# Reading a nanobody interface, one substitution at a time

The target is an Impact N-terminal domain-containing protein from the bacterial family Halobacteroidaceae; the sequence below may be one domain of it.

Target sequence: MQDKYKTIAENYRVQLKIDKCTFVVSAANVQTVKGAEDFIARVAEEFPDVKHNDVYAFKIGLGSNSIEKASDAGEPAGSAGPPLLQAINGAEITNVVIVVTRYFGGKHGIGGLIRAYGKCGREVIKEAGVIEKERHLTIGIGVPYDSMGKVINDLEGHHGKIKDTKYTNDGVEVIAVMKPSYLEEFKERITEITGGQAEFRQLEEEFR

The site combines two kinds of surface. One is a set of strand residues, R13, V14, Q15, K17, T22, V24 and Y103, with F104 in the loop just after. The other is E46, at the end of a helix, followed by the loop residues F47, P48, D49 and V50. So the binder meets greasy patches, two acids and two bases close together.

The binder is a nanobody, a single antibody domain that usually grips its target with three loops, CDR1, CDR2 and CDR3. Numbering here simply counts along each chain.

Starting binder sequence: EVQLVESGGGLVQAGGSLRLSCVASGIKISDKILAWYRQPPGNERDWVATILDDDTGDADSVKGRFTVSRDNAKNTLYLQMNSLEPEDTATYYCWDKTSRIWGQGTLVTVSS

Backbone model:
């Protein structure tokens, strides 16, 4: 599991003229699908004067659990959203949404649109800048009462930070924050310490 | 810093005409997407008209009555409003869509 991820350094808007068309490209750092969707809606409301104000792509999260979405809106299929998503993936960033607003006529060919929207994605990412950030996991560890002390001691020895302790009828749940790279080894040790009686749940993912 | 300053608003009778001006500083308007918006009393801002290069677009509510134009030498955006109706009463704003800079607005009141 990765401890670090890349995203845009700041929210950014750029205007580009490509083949007699003007494009306004808006990018934002977002951490949820809802955040991406809210940004898309806000940009669309800002540009009621154009038909193509809902072209977008976004990526949320890391690895096989990442969520990617793209929309051509009123553009020909595959000509707008997919090139933007390819720009995001080519820059190896996540937690980002890009919305493109195309003003007035000009280019009508699908190949030209693919190239133009790809350039829009690459240019807004370049101008916004790319920054590396840290990622942490919050984990719940449910253990029997007599294992609590051993679990706490082991957790602190492996760069875990105890956030809270919640008592239950059957034992205790320790709430801890750690880097994702430590999680698998930590689970193996705690399973051994508790004789297979530990229960793990991932509570949240923190993008710092 | 970029500033947009609207002028030319006032009181006019229905059927009359006004020309609004928006003088820009800190940018050259020649390659910008510039727009007029209006905010009727107690309502949200509504798009009126946009100009980019030689191309213009306008809202259906003003089509055929309002004309957006610009003078690049004077760095000024214009809105010519003809056949004014009481429902055109609003504060009119100019906006540079890329920099997201609004003007302060100019009030137009159309009496019946």
């Amino acid at each position: 599991m990765q401890d670090k991820y890349k995203t845009i350094a700041e929210n950014y808007r750029v205007q580009l003229k490509i083949d007699k068309c003007t494009f306004v490209v808006s990018a934002a750092n977002v951490q949820t699908v809802k955040g991406a969707e809210d940004f898309i809606a806000r940009v669309a409301e800002e540009f009621p004067d154009v038909k193509h104000n809902d072209v977008y792509a976004f990526k949320i999260g890391l690895g096989s659990n990442s969520i990617e979405k793209a929309s051509d809106a009123g553009e020909p299929a595959g000509s707008a959203g997919p090139p933007l998503l390819q720009a995001i993936n080519g820059a190896e960033i996540t937690n980002v949404v890009i919305v493109v607003t195309r003003y007035f006529g000009g280019k009508h060919g699908i190949g030209g649109l693919i190239r133009a929207y790809g350039k829009c994605g690459r240019e807004v990412i370049k101008e916004a800048g790319v920054i590396e950030k840290e990622r942490h996991l919050t984990i719940g560890i449910g253990v029997p009462y007599d294992s609590m002390g051993k679990v706490i001691n082991d957790l602190e020895g492996h760069h875990g930070k105890i956030k809270d302790t919640k008592y239950t009828n059957d034992g205790v749940e320790v709430i801890a924050v750690m880097k994702p790279s430590y999680l698998e080894e930590f689970k193996e040790r705690i399973t051994e310490i508790t004789g297979g009686q530990a229960e793990f749940r991932q509570l949240e993912e923190e993008f710092r | 810093e970029v500033q947009l300053v609207e002028s030319g608003g006032g009181l006019v009778q229905a059927g009359g005409s006004l020309r609004l001006s928006c003088v820009a500083s800190g940018i050259k308007i020649s390659d910008k997407i510039l727009a007029w918006y209006r905010q009727p009393p107690g309502n949200e801002r509504d798009w009126v008209a946009t100009i980019l290069d030689d191309d213009t677009g306008d809202a259906d509510s003003v089509k055929g009555r309002f004309t957006v134009s610009r003078d690049n030498a004077k760095n000024t955006l214009y809105l010519q409003m003809n056949s004014l109706e009481p429902e055109d009463t609003a504060t009119y704003y100019c906006w540079d869509k890329t920099s997201r800079i609004w003007g302060q607005g100019t009030l137009v009141t159309v009496s019946s």

At the start, CDR1 and CDR2 mostly cover the strands, while CDR3 reaches both the strands and the E46–D49 stretch. Framework residues Y37 and W47 add contacts to E46, P48 and D49.

Structures and binding changes alike are computed here, not measured in a lab. Each step is compared with the best design so far, and its substitutions are kept only if it is predicted to do better.

## 1. D31E + L52F + D53E + K97R

Problem: Gain, loss or no change in predicted binding from D31E + L52F + D53E + K97R, which touch all three CDRs?

Solution: A large predicted loss, so the starting design stays. Before, D31's backbone hydrogen-bonds to target Q15, L52 packs on T22, Y103 and F104, D53 forms a salt bridge with K17, and K97 bonds with E46, D49 and Y103. The variant has no reliably placed interface to compare. Three of the four swaps preserve charge, so keeping charge was evidently not enough, but no single change can be blamed.

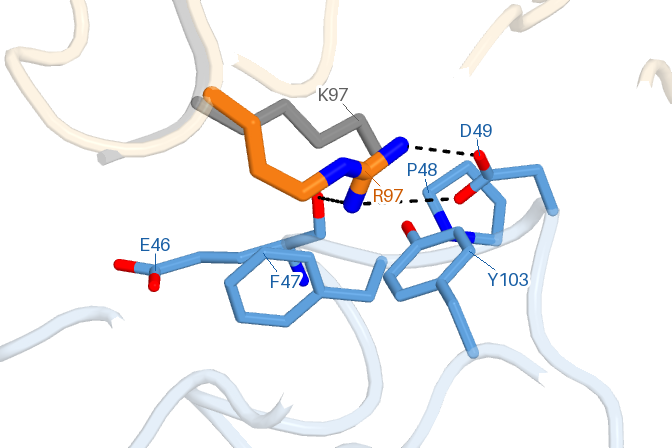
Close-up of K97R, with the old side chain in gray, the new one in orange and target residues E46, F47, P48, D49 and Y103 in blue. These views use one predicted model apiece and draw its polar contacts as dashes; the text counts only contacts that most of the models share.

## 2. T50D

Problem: Does T50D, in CDR2, weaken or strengthen predicted binding to the target?

Solution: It weakens it, by a large margin in the prediction, and T50 is kept. T50 hydrogen-bonds to target D49 and packs against it. With D50 the model no longer settles on a trustworthy pose. A likely reason is charge: the substitution sets an acid beside an acid, and the two should repel.

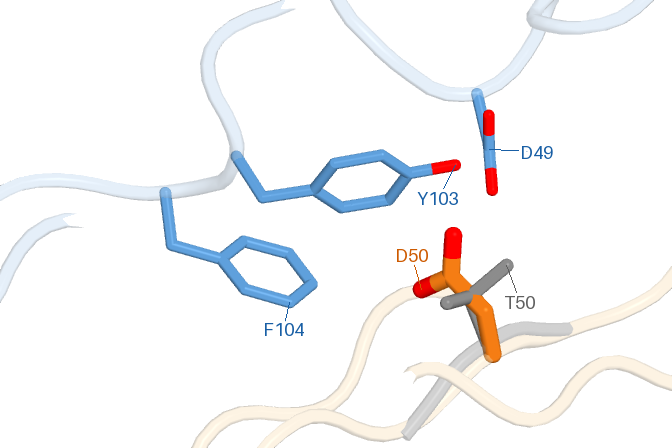
Close-up of T50D, laid onto the earlier design's pose, with target residues D49, Y103 and F104.

## 3. W95Y

Problem: Would you expect W95Y, in CDR3, to destabilise the binder–target complex?

Solution: No, the complex is predicted to be stabilised, and Y95 is carried forward. W95 makes only marginal contact with target E46, whereas Y95 hydrogen-bonds to it. Tyrosine is still aromatic but carries a hydroxyl, and that polar group probably suits a charged neighbour better.

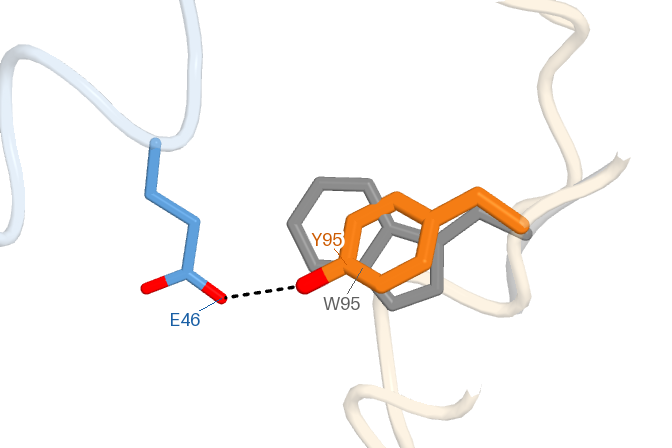
Close-up of W95Y, with target residue E46.

## 4. T98H

Problem: Gain, loss or no change in predicted binding from T98H, in CDR3?

Solution: A predicted loss, so T98 stays. T98 hydrogen-bonds to target Q15 and packs on it. H98 gives up both contacts and packs on V14 instead. The larger, polar ring seems a poor exchange here, perhaps because its new neighbour is a greasy valine.

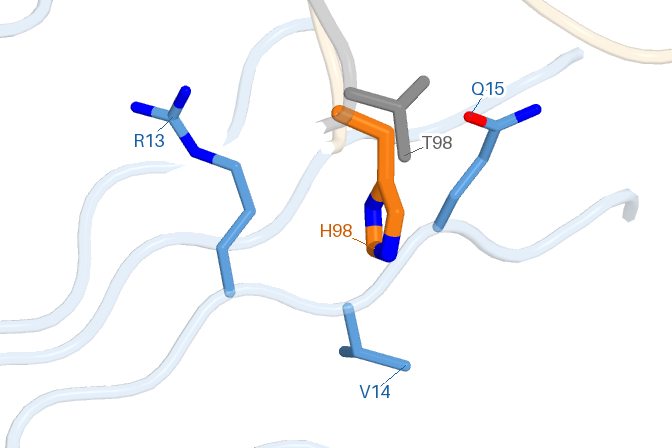
Close-up of T98H, with target residues R13, V14 and Q15.

## 5. D53V

Problem: Does D53V, in CDR2, weaken or strengthen predicted binding to the target?

Solution: It weakens it, according to the model, and D53 is retained. D53 forms a salt bridge with target K17; V53 has no charge to offer and makes no steady contact. Nearby, L52 loses its packing on T22 and F104, and D55 its packing on F104. K97 gains a backbone hydrogen bond to R13, which evidently doesn't compensate. The missing salt bridge is the likeliest cause.

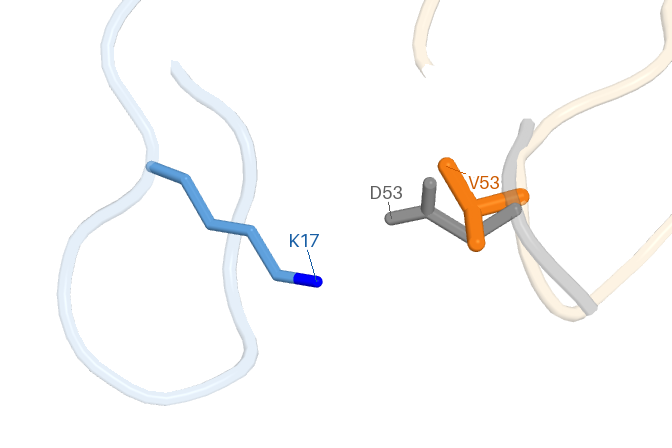
Close-up of D53V, with target residue K17.

## 6. L52F

Problem: Would you expect L52F, in CDR2, to destabilise the binder–target complex?

Solution: Yes, the complex is predicted to be destabilised, and L52 remains. L52 packs on target T22, Y103 and F104. F52 keeps the first two but loses F104, while K97 picks up a backbone hydrogen bond to R13. Both side chains are greasy, so size is the more likely problem: the bulkier ring may not fit as well.

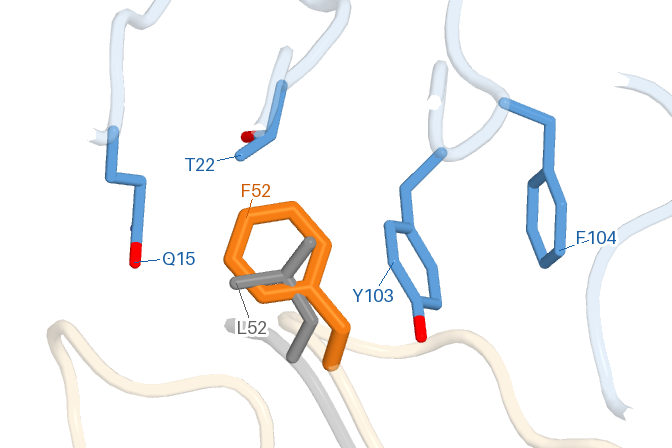
Close-up of L52F, with target residues Q15, T22, Y103 and F104.

## 7. D31G + L52V + D53G + Y95W

Problem: Gain, loss or no change in predicted binding from D31G + L52V + D53G + Y95W?

Solution: A predicted loss, and none of the four is kept. G31 still makes the backbone hydrogen bond to target Q15, and V52 still packs on T22, Y103 and F104. But G53 has no salt bridge with K17, and W95 no hydrogen bond to E46. W47 also loses P48, and T98 its packing on Q15. The earlier single changes at 53 and 95 point to those two positions, though this combination cannot apportion the blame.

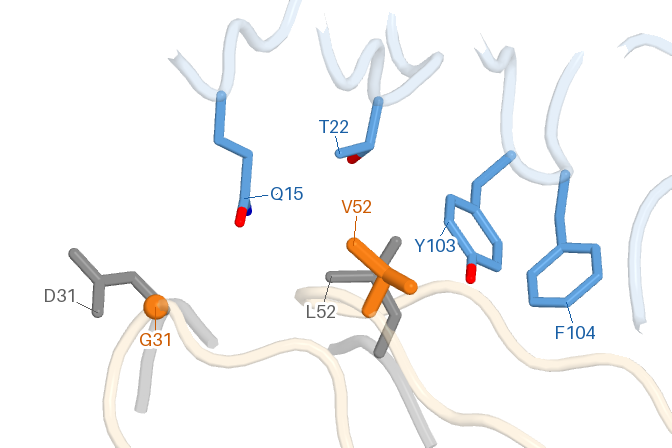
Close-up of L52V and D31G, with target residues Q15, T22, Y103 and F104.

## 8. I33L + L52Q + T56N + T98R

Problem: Does I33L + L52Q + T56N + T98R weaken or strengthen predicted binding to the target?

Solution: It weakens it severely in the prediction, and the best design so far is unchanged. In that design I33 packs on target Q15 and Y103, L52 on T22, Y103 and F104, and T98 bonds with Q15; T56 hardly reaches F104. The variant's pose is too uncertain to read contacts from. L52Q puts a polar group where a greasy one sat, a plausible contributor among four.

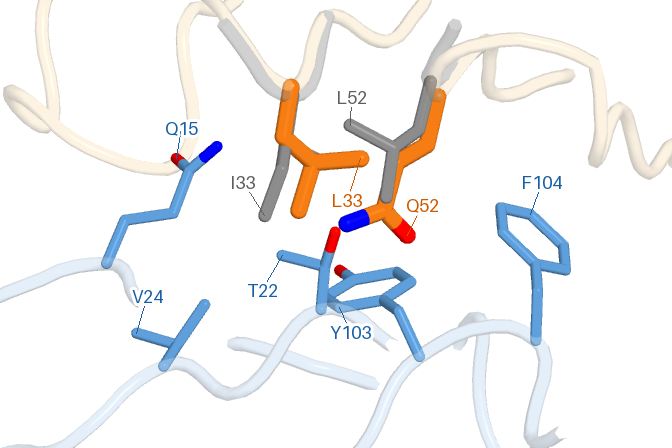
Close-up of I33L and L52Q, laid onto the earlier design's pose, with target residues Q15, T22, V24, Y103 and F104.

## 9. I33F + L52D + Y95F + T98N

Problem: Would you expect I33F + L52D + Y95F + T98N to destabilise the binder–target complex?

Solution: Yes, the complex is predicted to be strongly destabilised, and all four are dropped. The model offers no dependable interface. What was at stake is clear: I33 and L52 supply greasy packing, Y95 a hydrogen bond to target E46, and T98 one to Q15. L52D would place a charge in a greasy spot, and Y95F removes the hydroxyl, but their separate effects are unknown.

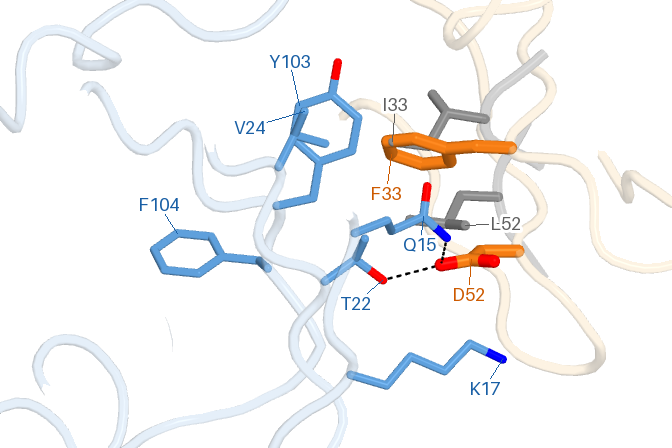
Close-up of I33F and L52D, with target residues Q15, K17, T22, V24, Y103 and F104.

## 10. G57R

Problem: Gain, loss or no change in predicted binding from G57R, in CDR2?

Solution: Essentially no change is predicted, so G57 stays. G57 has little contact with target F104. R57 packs on F104 and hydrogen-bonds to the backbone of D49, and K97 gains a backbone hydrogen bond to R13. These additions look helpful, and the contacts don't explain why they bring no benefit.

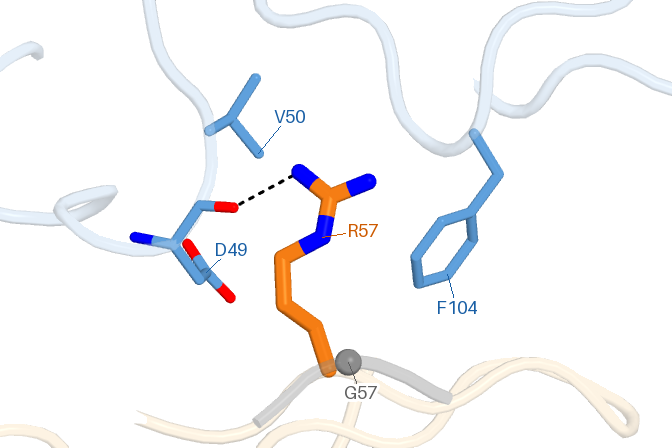
Close-up of G57R, with target residues D49, V50 and F104.

## 11. T98V

Problem: Does T98V, in CDR3, weaken or strengthen predicted binding to the target?

Solution: It strengthens it, the model suggests, and V98 is carried forward. T98's hydrogen bond to target Q15 is lost, but V98 packs on R13, V14, Q15 and V24, and K97 gains a backbone hydrogen bond to R13. A small greasy side chain probably suits the valines V14 and V24 better than a polar one.

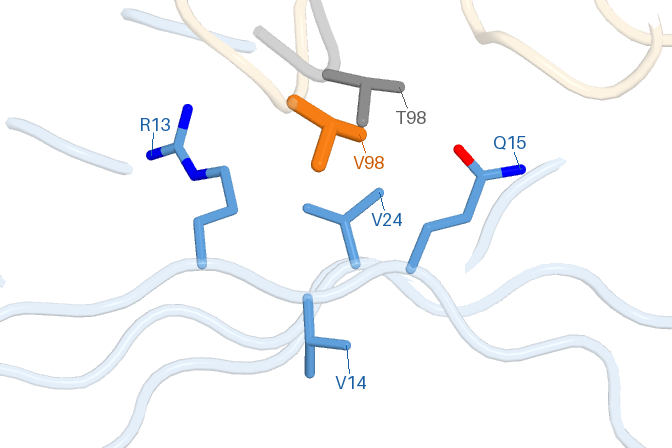
Close-up of T98V, with target residues R13, V14, Q15 and V24.

## 12. I33T + T50N + V98I + R100K

Problem: Would you expect I33T + T50N + V98I + R100K to destabilise the binder–target complex?

Solution: Yes, a large destabilisation is predicted, and the best design so far stands. It relies on I33 packing on target Q15 and Y103, T50 bonding with D49, V98 packing across four strand residues, and R100 forming a salt bridge with E46. No convincing pose emerges for the variant. Several of these swaps are mild, so the contacts cannot say which one matters.

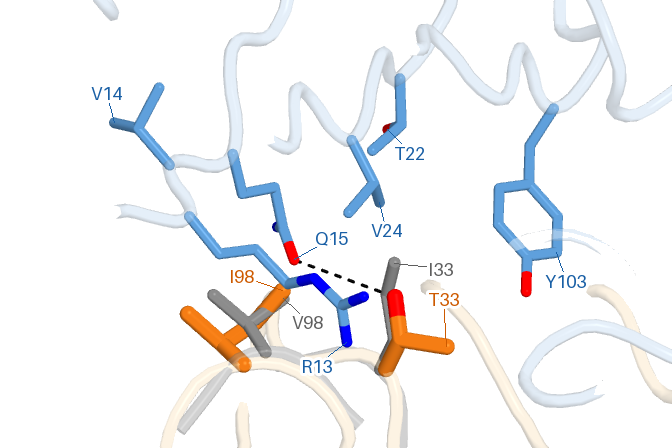
Close-up of V98I and I33T, with target residues R13, V14, Q15, T22, V24 and Y103.

## 13. K32R + I33L + T56P + R100K

Problem: Gain, loss or no change in predicted binding from K32R + I33L + T56P + R100K?

Solution: A predicted loss, and nothing is kept. K100 retains R100's salt bridge with target E46, along with its awkward closeness to the like-charged R13. R32, like K32, only grazes Q15. L33 swaps packing on Q15 for a backbone hydrogen bond and still packs on Y103. Elsewhere, L52 and D55 lose F104, and V98 loses V24. Thinner greasy packing may explain the drop, whichever substitution causes it.

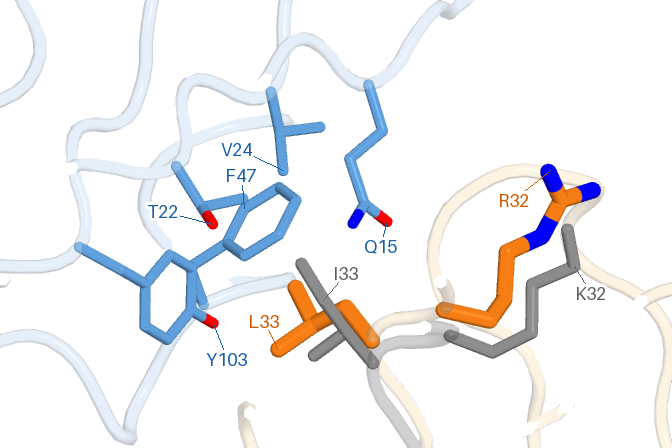
Close-up of I33L and K32R, with target residues Q15, T22, V24, F47 and Y103.

## 14. K28N + I33V + L52V + K97P

Problem: Does K28N + I33V + L52V + K97P weaken or strengthen predicted binding to the target?

Solution: It strengthens it in the prediction, and all four are carried forward. Position 28 touches nothing steadily before or after. V33 gains a backbone hydrogen bond to target Q15 and keeps Y103, while V52 keeps all of L52's packing. P97 gives up K97's salt bridge with D49 and hydrogen bond to E46, but still packs on F47 and keeps the backbone hydrogen bond to R13. The contacts don't show why the sum is favourable, or which change drives it.

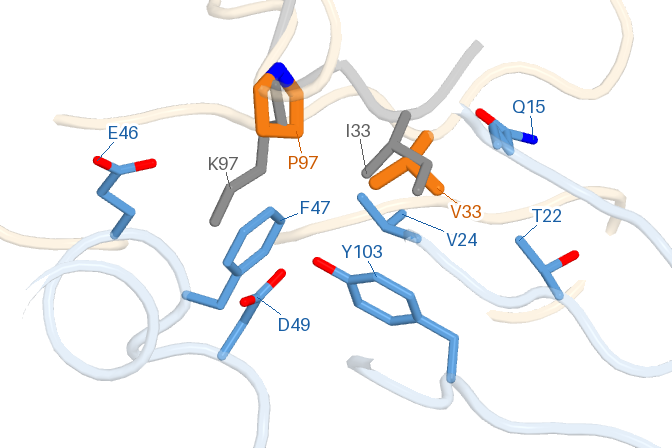
Close-up of K97P and I33V, with target residues Q15, T22, V24, E46, F47, D49 and Y103.

## 15. V33I + T50S + P97D + R100S

Problem: Would you expect V33I + T50S + P97D + R100S to destabilise the binder–target complex?

Solution: Yes, the complex is predicted to be much less stable, and the four are discarded. The interface can't be placed with confidence. Two changes look risky on charge alone: P97D adds an acid to a region that holds target E46 and D49, and R100S removes the partner of E46. That is an inference, since all four came together.

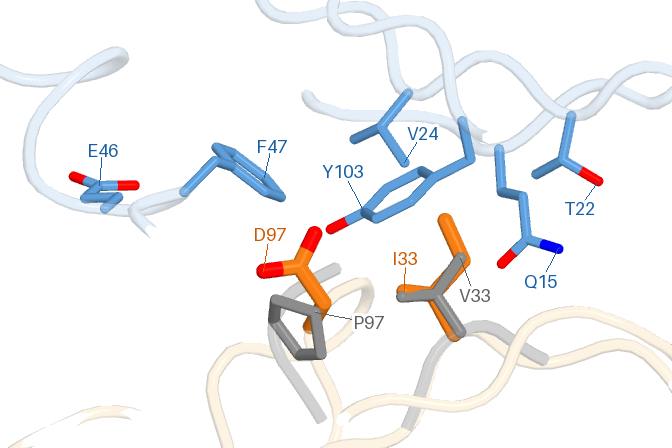
Close-up of V33I and P97D, laid onto the earlier design's pose, with target residues Q15, T22, V24, E46, F47 and Y103.

## 16. D31G + K32L + G57R + S99R

Problem: Gain, loss or no change in predicted binding from D31G + K32L + G57R + S99R?

Solution: A predicted gain, and all four are carried forward. G31 keeps the backbone hydrogen bond to target Q15, which doesn't depend on a side chain. L32 grazes Q15 as K32 did, and position 99 has no steady contact either way. R57 hydrogen-bonds to the backbone of D49 and packs on D49 and Y103, while D55 loses F104. R57 is the visible newcomer, but G57R alone was neutral earlier, so the credit stays shared.

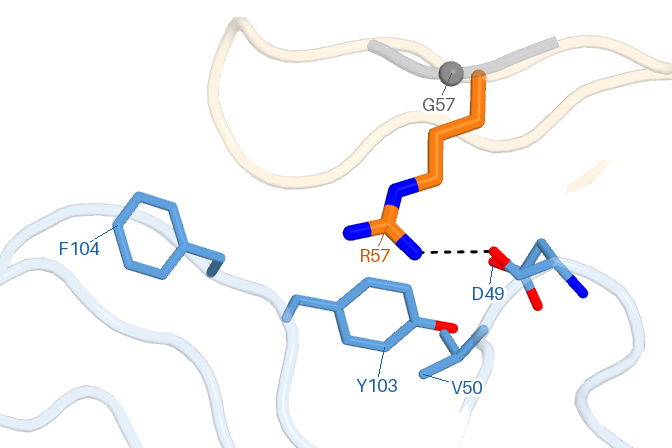
Close-up of G57R, with target residues D49, V50, Y103 and F104.

## 17. L32T + V33G + P97Y + R100Y

Problem: Does L32T + V33G + P97Y + R100Y weaken or strengthen predicted binding to the target?

Solution: It weakens it, with a large predicted drop, and none is kept. Y97 adds contacts to target Q15 and V24, Y100 hydrogen-bonds to R13, and D53 now bonds with T22. Against that, G33 loses its packing on Y103, R100's salt bridge with E46 disappears, G31 loses its bond to Q15, and T50 lets go of D49. The lost anchors probably outweigh the new contacts, though the combination hides each share.

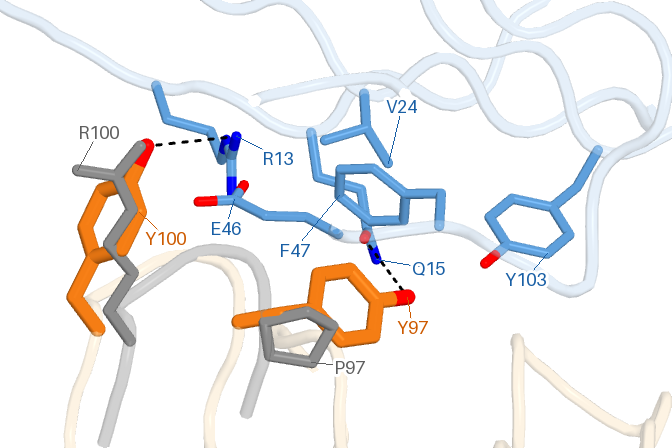
Close-up of P97Y and R100Y, with target residues R13, Q15, V24, E46, F47 and Y103.

## 18. P97W

Problem: Would you expect P97W, in CDR3, to destabilise the binder–target complex?

Solution: Yes, strongly so in the prediction, and P97 stays. W97 keeps the backbone hydrogen bond to target R13 and packs on E46 and P48 as well as F47. T50 gains packing on Y103, while R57 loses it. Contacts alone would not forecast so large a drop; the bulk of tryptophan may be hard to accommodate, but that is a guess.

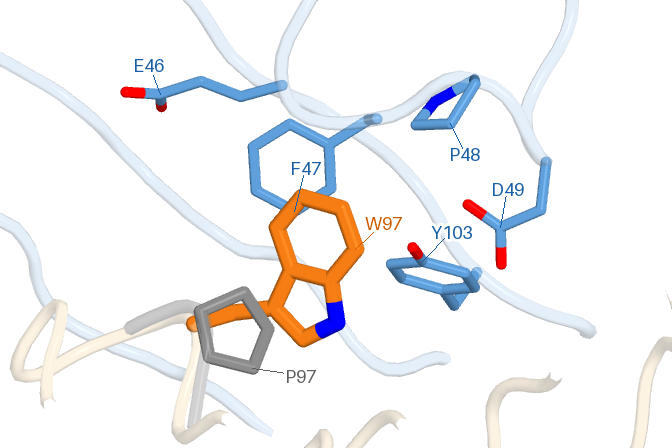
Close-up of P97W, with target residues E46, F47, P48, D49 and Y103.

## The final design

The overall best is the design from step 16, predicted to bind far better than the start. It carries K28N, D31G, K32L, I33V, L52V, G57R, W95Y, K97P, T98V and S99R.

Final binder sequence: EVQLVESGGGLVQAGGSLRLSCVASGINISGLVLAWYRQPPGNERDWVATIVDDDTRDADSVKGRFTVSRDNAKNTLYLQMNSLEPEDTATYYCYDPVRRIWGQGTLVTVSS

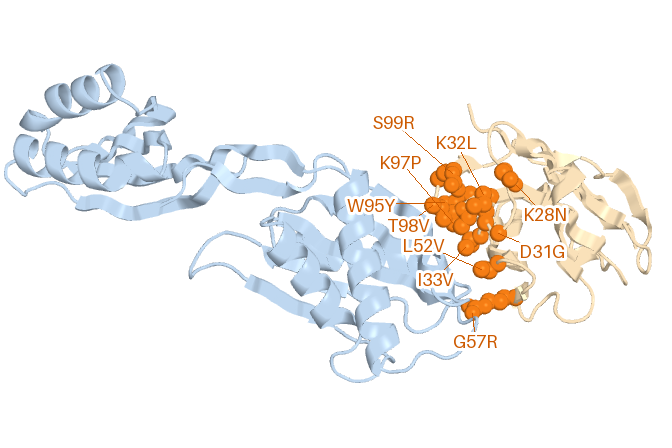
The whole final complex, with the target in pale blue, the binder in pale orange and the side chains that differ from the start as orange spheres.

## What this target wants from a binder

The predictions favor small, greasy side chains against the strands. At 98, valine beats threonine and histidine does worse than threonine, each tested alone. At 52, leucine and valine both keep the packing, while phenylalanine alone does worse. Valine at 33 is part of the final design, but it was never tested alone.

They also favor matching charge and polarity. D53 pairs with target K17, and losing that pairing costs predicted binding. Y95 does better than tryptophan beside E46. R100 also faces E46; every change there came in a losing group, so its importance is likely but unproven. T50 suits D49, and an acid in its place is strongly disfavored.

Two positions call for caution. P97 arrived within a winning group, and tryptophan there is a large predicted setback despite extra contacts. R57 reaches D49 but is neutral alone. At 31, glycine is tolerated because the backbone makes the contact.

What to avoid, then, is an acid next to D49, bulk at 52 or 97, and the loss of the charge at 53. Counting contacts is not enough: some variants gained them and were still predicted to bind worse.